The target is a bacterial HD domain-containing protein. Its site is mostly helical, with a ridge of nonpolar side chains beside a more polar patch that includes some loop residues. All structures here are computed, and each verdict rests on a prediction about the interface, not on a measured affinity.

Target sequence: MIPETQTQSRPLSPRFAHALTYAFHLHQHQLRKGSSVPYISHLMSVAALVLEDGGNEDAAIAALLHDAIEDQGGNATRNEIRKQFGDAVLRIVDACTESDETPKPSWKERKLRAIAQLQQAEPAIQRVILADKLHNLRCIWTDWQRQGDRVWQRFNASPADILWFYRACLDAVGDRFSSPMLIELRTLLTNLENSLDNLRGCLKSIACNVKHSEIPPSPP

The starting minibinder, 65 residues long: SNPGEFVVDPSLSVREELEAFIEELRKRFSSMSEETYQEMKRLLDEGKFEELVRLQRSFLDKRLN

Computed backbone of the complex, before any changes:
Amino acid sequence: MIPETQTQSRPLSPRFAHALTYAFHLHQHQLRKGSSVPYISHLMSVAALVLEDGGNEDAAIAALLHDAIEDQGGNATRNEIRKQFGDAVLRIVDACTESDETPKPSWKERKLRAIAQLQQAEPAIQRVILADKLHNLRCIWTDWQRQGDRVWQRFNASPADILWFYRACLDAVGDRFSSPMLIELRTLLTNLENSLDNLRGCLKSIACNVKHSEIPPSPP
Amino acid sequence: SNPGEFVVDPSLSVREELEAFIEELRKRFSSMSEETYQEMKRLLDEGKFEELVRLQRSFLDKRLN
């Protein structure tokens, strides 16, 4: 499979610098949920992942802005993105933005819709969404190692539901394109799944040992 | 480097295995209440190992599912 190596947007233009400045202003006072880390750290990381995976400038700008509509101004921000960066960027950011329905559908319904949309999305949109997932999963893995179950407090879903969502996103994209980012995402998700399963597996082994702790009967 | 993994030591007695697992759960689940921790320790001390396993399973299911 031929990756998107035919993009000719290297190096980046001043448009990228403008987008970074705009993202900084929008998210200036925002922190990562449950931490003191500035939100721009997440946005810069996602943009870097998109670029390293072979994304073009529009995708990288969209990565910087992917939470802008949802977090920072709704339709006014949407209109400004179109005005400053164009329809291609806006289309990707819109694909990263959840619908504002009333009443709000359940967590599971929203994620099923997101998975279906991801499956049908063009590669540029898939790249940005998967880069966002990868950066978040890196953070979850690190925090699971350092904080244990406190990492799950920032979600409105169980650990099982979160892992299900990440796995479903990977399955939706499948092997449609070869990507170092997808390889890392699969590996990291497997590591996290194995870490949680390890506790259950250990308990199963201990339970078995408890049952077998009786002294065997004497032979007749 | 391996992912964070707890390893059951097959040279340990059943009591020692259960105690090690209580401490691993305490380490990994800072949300564990002092009451739950002391109940696990009580069941261990009283030799109620089947009950302790059931409590640990319920505890894990509640946190992981």

## Candidate 1: F21R, R57Y

In the binder's first helix, F21 lies against target L199, C202, L203 and I206, while R57 in the third helix only grazes L203 and A207. With F21R and R57Y, the modelled interaction gets much weaker, and we keep the starting design.

Both new residues hydrogen-bond to the target backbone, R21 at L199 and Y57 at K204, but binder F6 loses its bond to N198 and F29 leaves W144. Putting a charge on the nonpolar ridge is the likely problem, though the swaps cannot be separated.

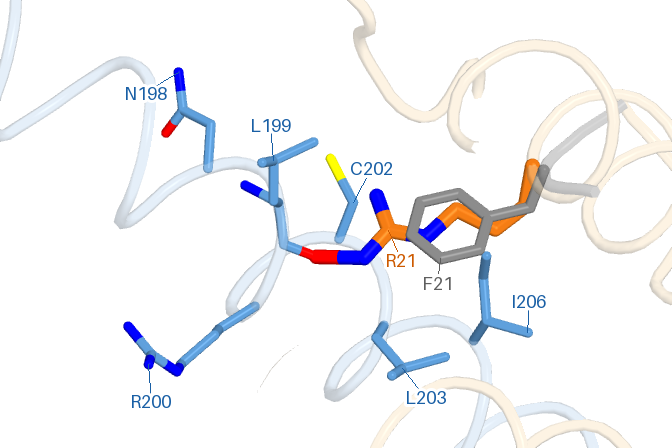
F21R near target L199, C202, L203 and I206, with the old side chain gray, the new one orange and target residues blue. The close-ups each come from a single predicted structure, whose polar contacts are dashed; a bond that most other predictions lack is treated as absent in the text.

## Candidate 2: V53A

V53A trims a third-helix side chain that rests on target A207. Predicted binding is essentially unchanged, and valine stays. Alanine still reaches A207, while binder R57 settles against L203 and F21 slips off C202. The extra bulk of valine seems dispensable here.

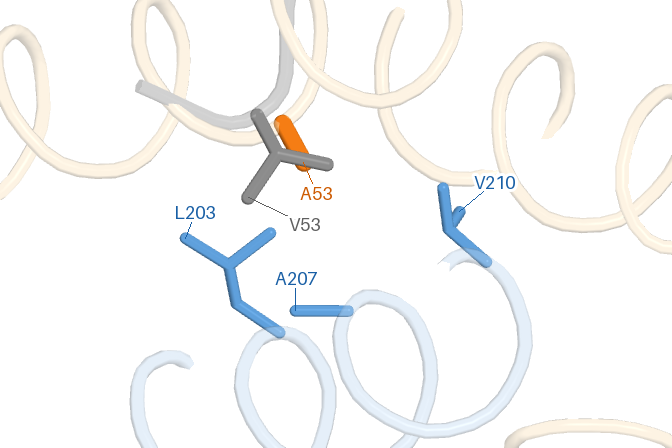
V53A beside target L203, A207 and V210.

## Candidate 3: V8T

V8T puts a hydroxyl in place of a methyl in the binder's opening loop, where valine touches target C202. The candidate is predicted to bind more tightly and becomes the working design.

T8 keeps C202 and also reaches I206. Threonine has nearly the shape of valine, so the gain may come from a subtly better seating of the loop.

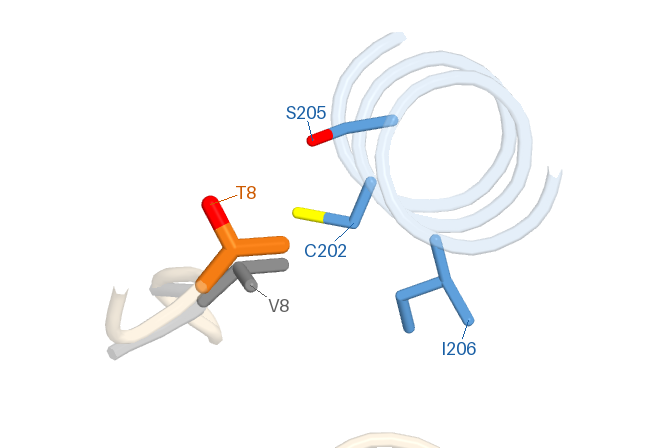
V8T with target C202, S205 and I206.

## Candidate 4: E5N, S30D

Binder E5 only brushes target S195 and N198. S30, in the loop after the first helix, hydrogen-bonds to D149 and R150 and leans on the latter. Together, E5N and S30D weaken the modelled interaction, so neither is kept.

N5 now lies against N198, and D30 forms a salt bridge with R150, but the serine's side-chain hydrogen bonds are gone. Repulsion from target D149 may offset the new charge pair, although N5 could also be responsible.

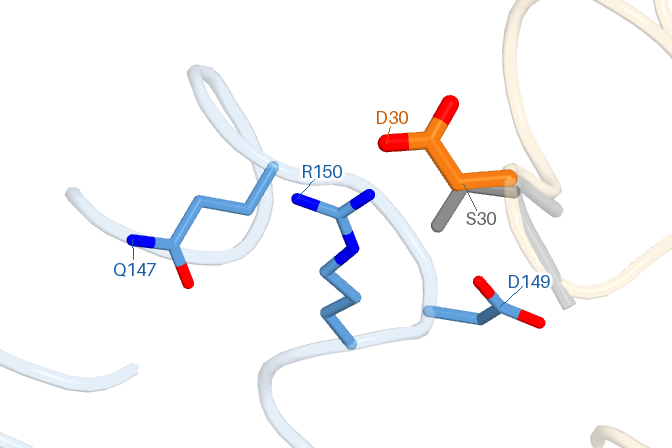
S30D beside target Q147, D149 and R150.

## Candidate 5: F6Y, S30P

F6Y alters a binder residue that touches target C202 and bonds through its backbone to N198, and S30P replaces the serine bonded to D149 and R150. The modelled interaction gets stronger, and both swaps enter the working design.

P30 keeps only the packing against R150, and Y6 makes glancing contact at best, so the contacts do not explain the gain. Proline may stiffen the loop in a useful shape, but either swap could deserve the credit.

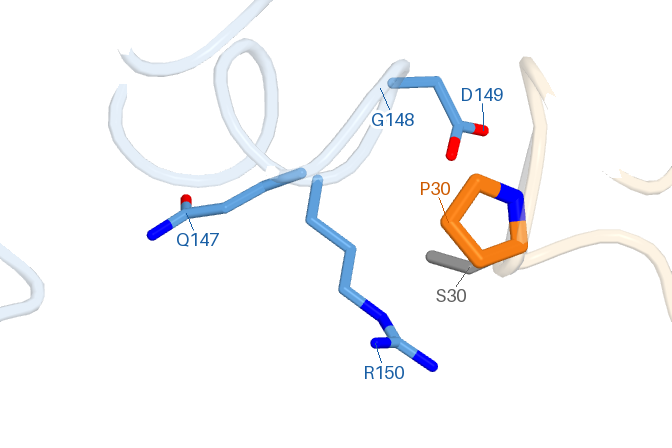
S30P with target Q147, G148, D149 and R150.

## Candidate 6: Q56I

Binder Q56 sits against target L203, and Q56I offers that leucine a fully nonpolar partner. The prediction hardly moves, so glutamine remains. Isoleucine touches the same residue, which suggests that glutamine's methylene groups already supply the useful packing.

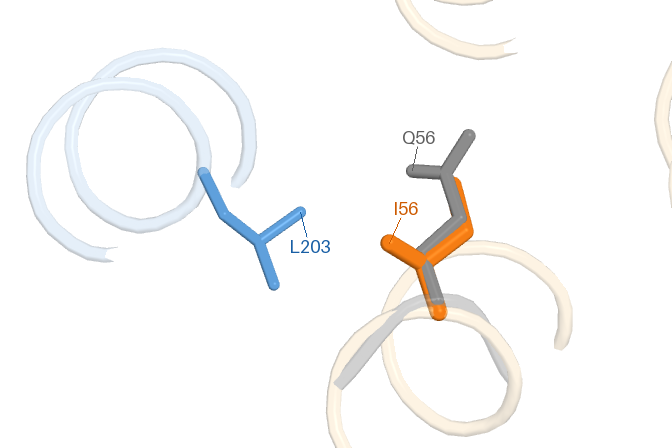
Q56I next to target L203.

## Candidate 7: E5L

E5L removes a charge from the opening loop, where the glutamate just skims target N198. This candidate is predicted to bind about as well as the working design and is not adopted. L5 nestles against N198 and binder G4 gains a backbone hydrogen bond to S195, but leucine probably earns little on such a polar surface.

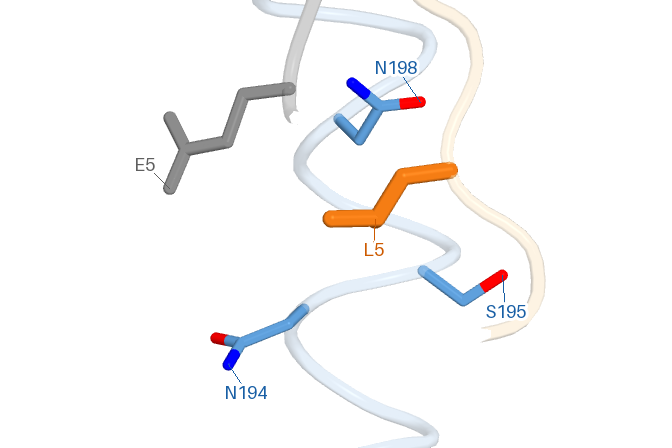
E5L near target N194, S195 and N198, with the old binder laid onto the new pose.

## Candidate 8: F29L, F49Y

Two binder phenylalanines change: F29, which contacts target D149 and L199, and F49, which covers V210 at the far end of the ridge. With F29L and F49Y, predicted binding is far weaker, and both are dropped.

The complex cannot be modelled reliably, leaving no new contacts to inspect. Leucine may underfill the space by L199, or the tyrosine hydroxyl may suit its nonpolar surroundings poorly.

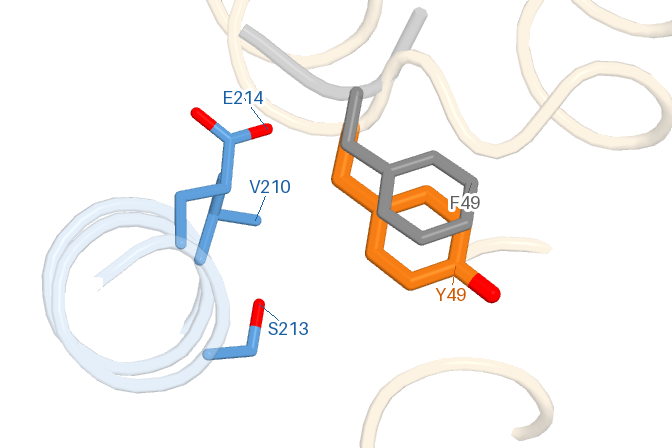
F49Y near target V210, S213 and E214, with the variant laid onto the earlier design's pose.

## Candidate 9: E17Q, A20Q, R28K, K41M

Binder E17 touches target I206 and hydrogen-bonds to N209. R28 lies on W144, bonds to S195 and pairs backbone to backbone with D149, while A20 and K41 have no lasting target contact. Combining E17Q, A20Q, R28K and K41M strengthens the modelled interaction, and all four are carried forward.

Q17 preserves the glutamate's contacts. K28 keeps W144 and D149 but releases S195, and binder N2 now meets N191. That added contact may help, as might changes in charge or helix stability, but no single swap can be credited.

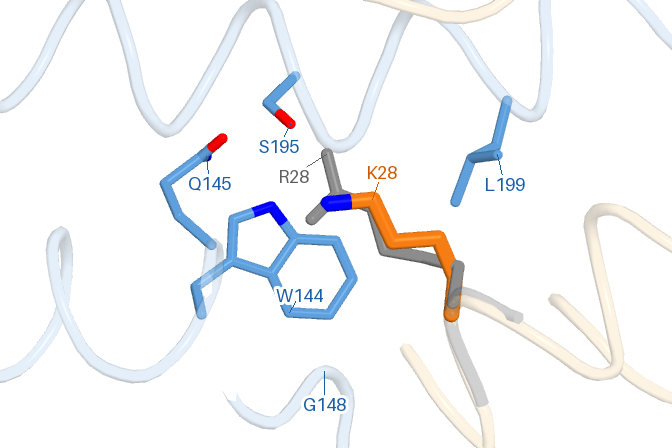
R28K among target W144, Q145, S195 and L199.

## Candidate 10: Y6N, L18I, D45L, E46V

In the current working design, Y6 rests on target C202 with a backbone bond to N198, and L18 touches I206. D45 and E46, in the second helix, make no consistent contact. After Y6N, L18I, D45L and E46V, the binder is predicted to bind much more weakly, and the set is discarded.

The pose shifts, with N6 off the target and I18 against L199, C202 and L203. Losing the aromatic ring or putting a beta-branched residue in the first helix could have unseated it, though the two swaps away from the interface may also matter.

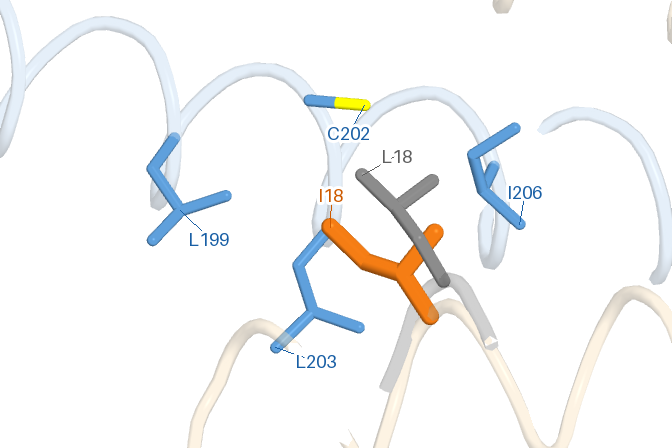
L18I with target L199, C202, L203 and I206, the old binder laid onto the new pose.

## Candidate 11: E5V, F21I, K28L, L60V

E5V, F21I, K28L and L60V all change interface residues. Binder E5 now bonds to target S195, F21 spans C202, L203 and I206, K28 contacts W144 and D149, and L60 meets L199. The modelled interaction weakens sharply, so the working design stands.

I21 no longer reaches C202, L28 trades W144 for L199, and V5 cannot bond to S195. V60 adds L203, and a few contacts appear elsewhere, but the opening loop loses its bonds to N191 and N198. The smaller nonpolar side chains seem to give up specific fit for less useful packing.

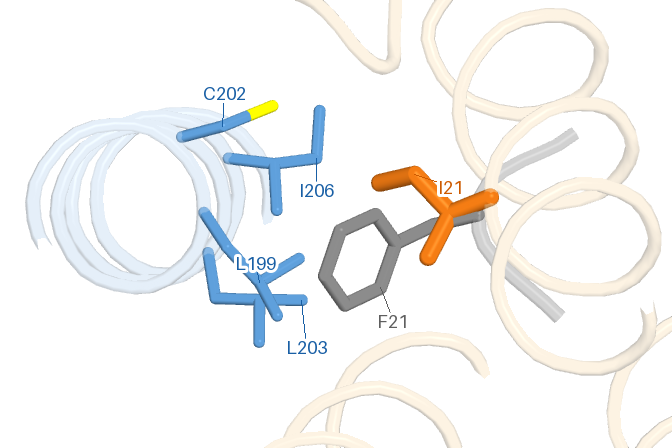
F21I against target L199, C202, L203 and I206.

## Candidate 12: K28N

K28N alone shortens the binder side chain lying on target W144. Predicted binding becomes weaker, and lysine is retained.

N28 keeps the backbone bond to D149 but touches L199 instead of W144, as leucine did. Despite some new packing elsewhere, binder N2 and E5 lose their bonds to N191 and S195. The position probably prefers a long, positive side chain, since both lysine and arginine can stretch across the tryptophan ring.

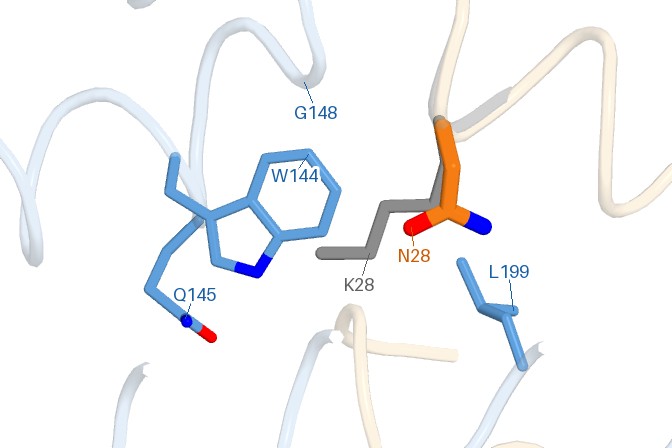
K28N near target W144, Q145, G148 and L199.

## Candidate 13: F21W, P30G, E46A, R63Y

F21W enlarges the binder's ring on the nonpolar ridge, and P30G replaces the proline against target R150. R63Y removes a salt bridge to D149, while E46A lies off the interface. The result is a far weaker modelled interaction, and nothing is kept.

No dependable pose emerges. An oversized ring, a looser loop and the missing charge pair are all plausible causes.

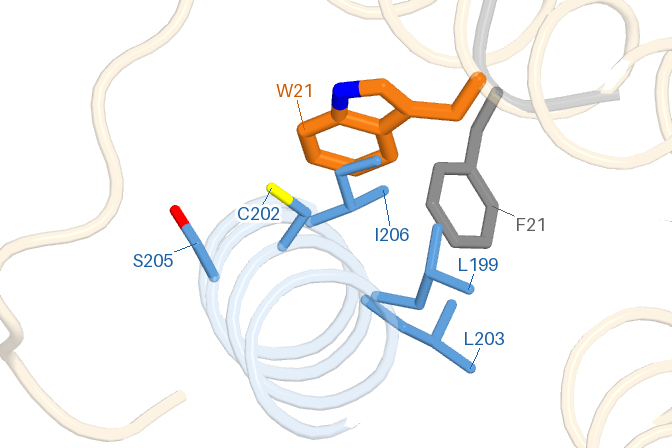
F21W near target L199, C202, L203 and I206, with the variant laid onto the earlier design's pose.

## Candidate 14: E46F, F49L, R57K, R63M

Binder E46 has no regular target partner, F49 covers V210, R57 grazes L203 and A207, and R63 pairs with D149. With E46F, F49L, R57K and R63M, the candidate is predicted to bind more weakly and is set aside.

L49 still touches V210, K57 meets L203, and F46 stays clear of the target. M63 only skims D149 and P159, and the opening loop's bonds to N191 and S195 disappear. The lost salt bridge is a reasonable suspect, though it is not tested alone.

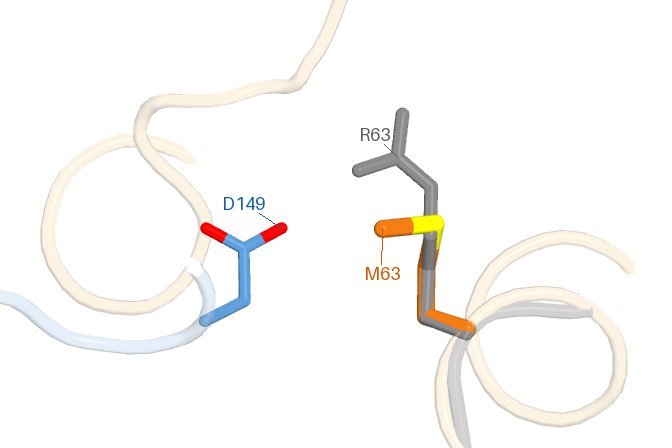
R63M beside target D149.

## Candidate 15: N2H, L64R

N2H and L64R alter both ends of the binder. N2 hydrogen-bonds to the backbone of target N191, while L64 lies against R200 and shares a backbone bond with A160. Predicted binding falls steeply, leaving the working design as it is.

The binder cannot be placed with confidence. An arginine beside target R200 would plausibly be repelled, and histidine may not reproduce the asparagine's bond.

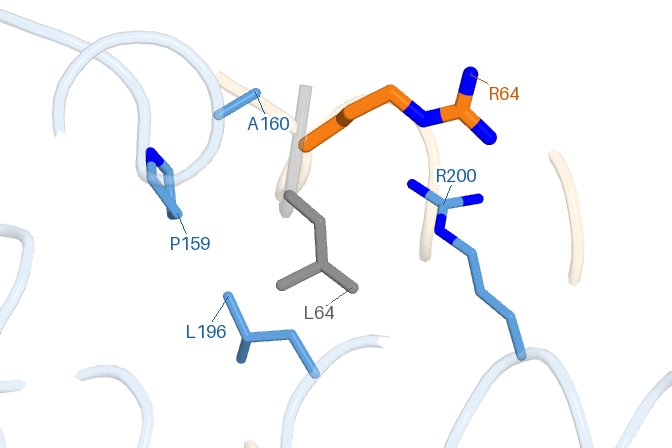
L64R near target P159, A160, L196 and R200, with the variant laid onto the earlier design's pose.

## What the predictions favor

The best design is candidate 9, which carries F6Y, V8T, E17Q, A20Q, R28K, S30P and K41M. Its interface is modelled with confidence, and it is predicted to bind far more tightly than the start.

Final sequence: SNPGEYVTDPSLSVREQLEQFIEELRKKFPSMSEETYQEMMRLLDEGKFEELVRLQRSFLDKRLN

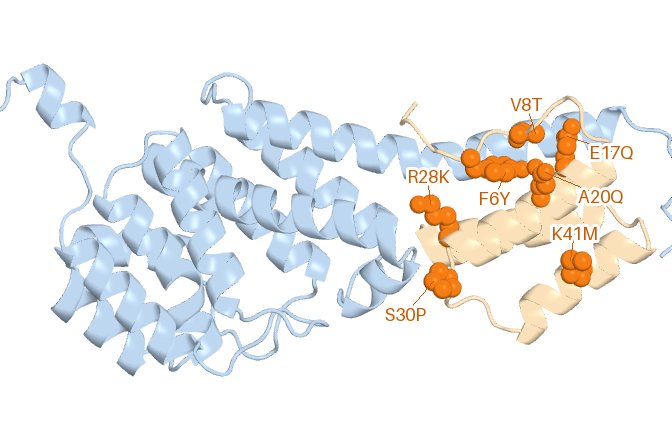
The final complex, with the target pale blue, the binder pale orange and side chains that differ from the start as orange spheres.

The predictions favor nonpolar cover for the target ridge from L199 to V210. Binder F21 sits at its center, supported by V14, L18, F29, F49, V53 and L60. Position 53 tolerates alanine and position 56 isoleucine, with no expected gain.

Around that core, the models favor a long, positive side chain at binder position 28 against target W144. The best design also has P30 against R150, S31 and R63 engaging D149, and D61 and L64 holding R200. In the opening loop, threonine is preferred to valine at position 8, an aromatic residue at 6 meets C202, and polar N2 and E5 bond to N191 and S195.

The predictions argue against shortening K28 or counting on extra hydrophobicity at the polar edges. More tentatively, because these swaps came in groups, they disfavor replacing F21, F29 or F49, removing the charge of R63, or placing a like charge beside target D149 or R200.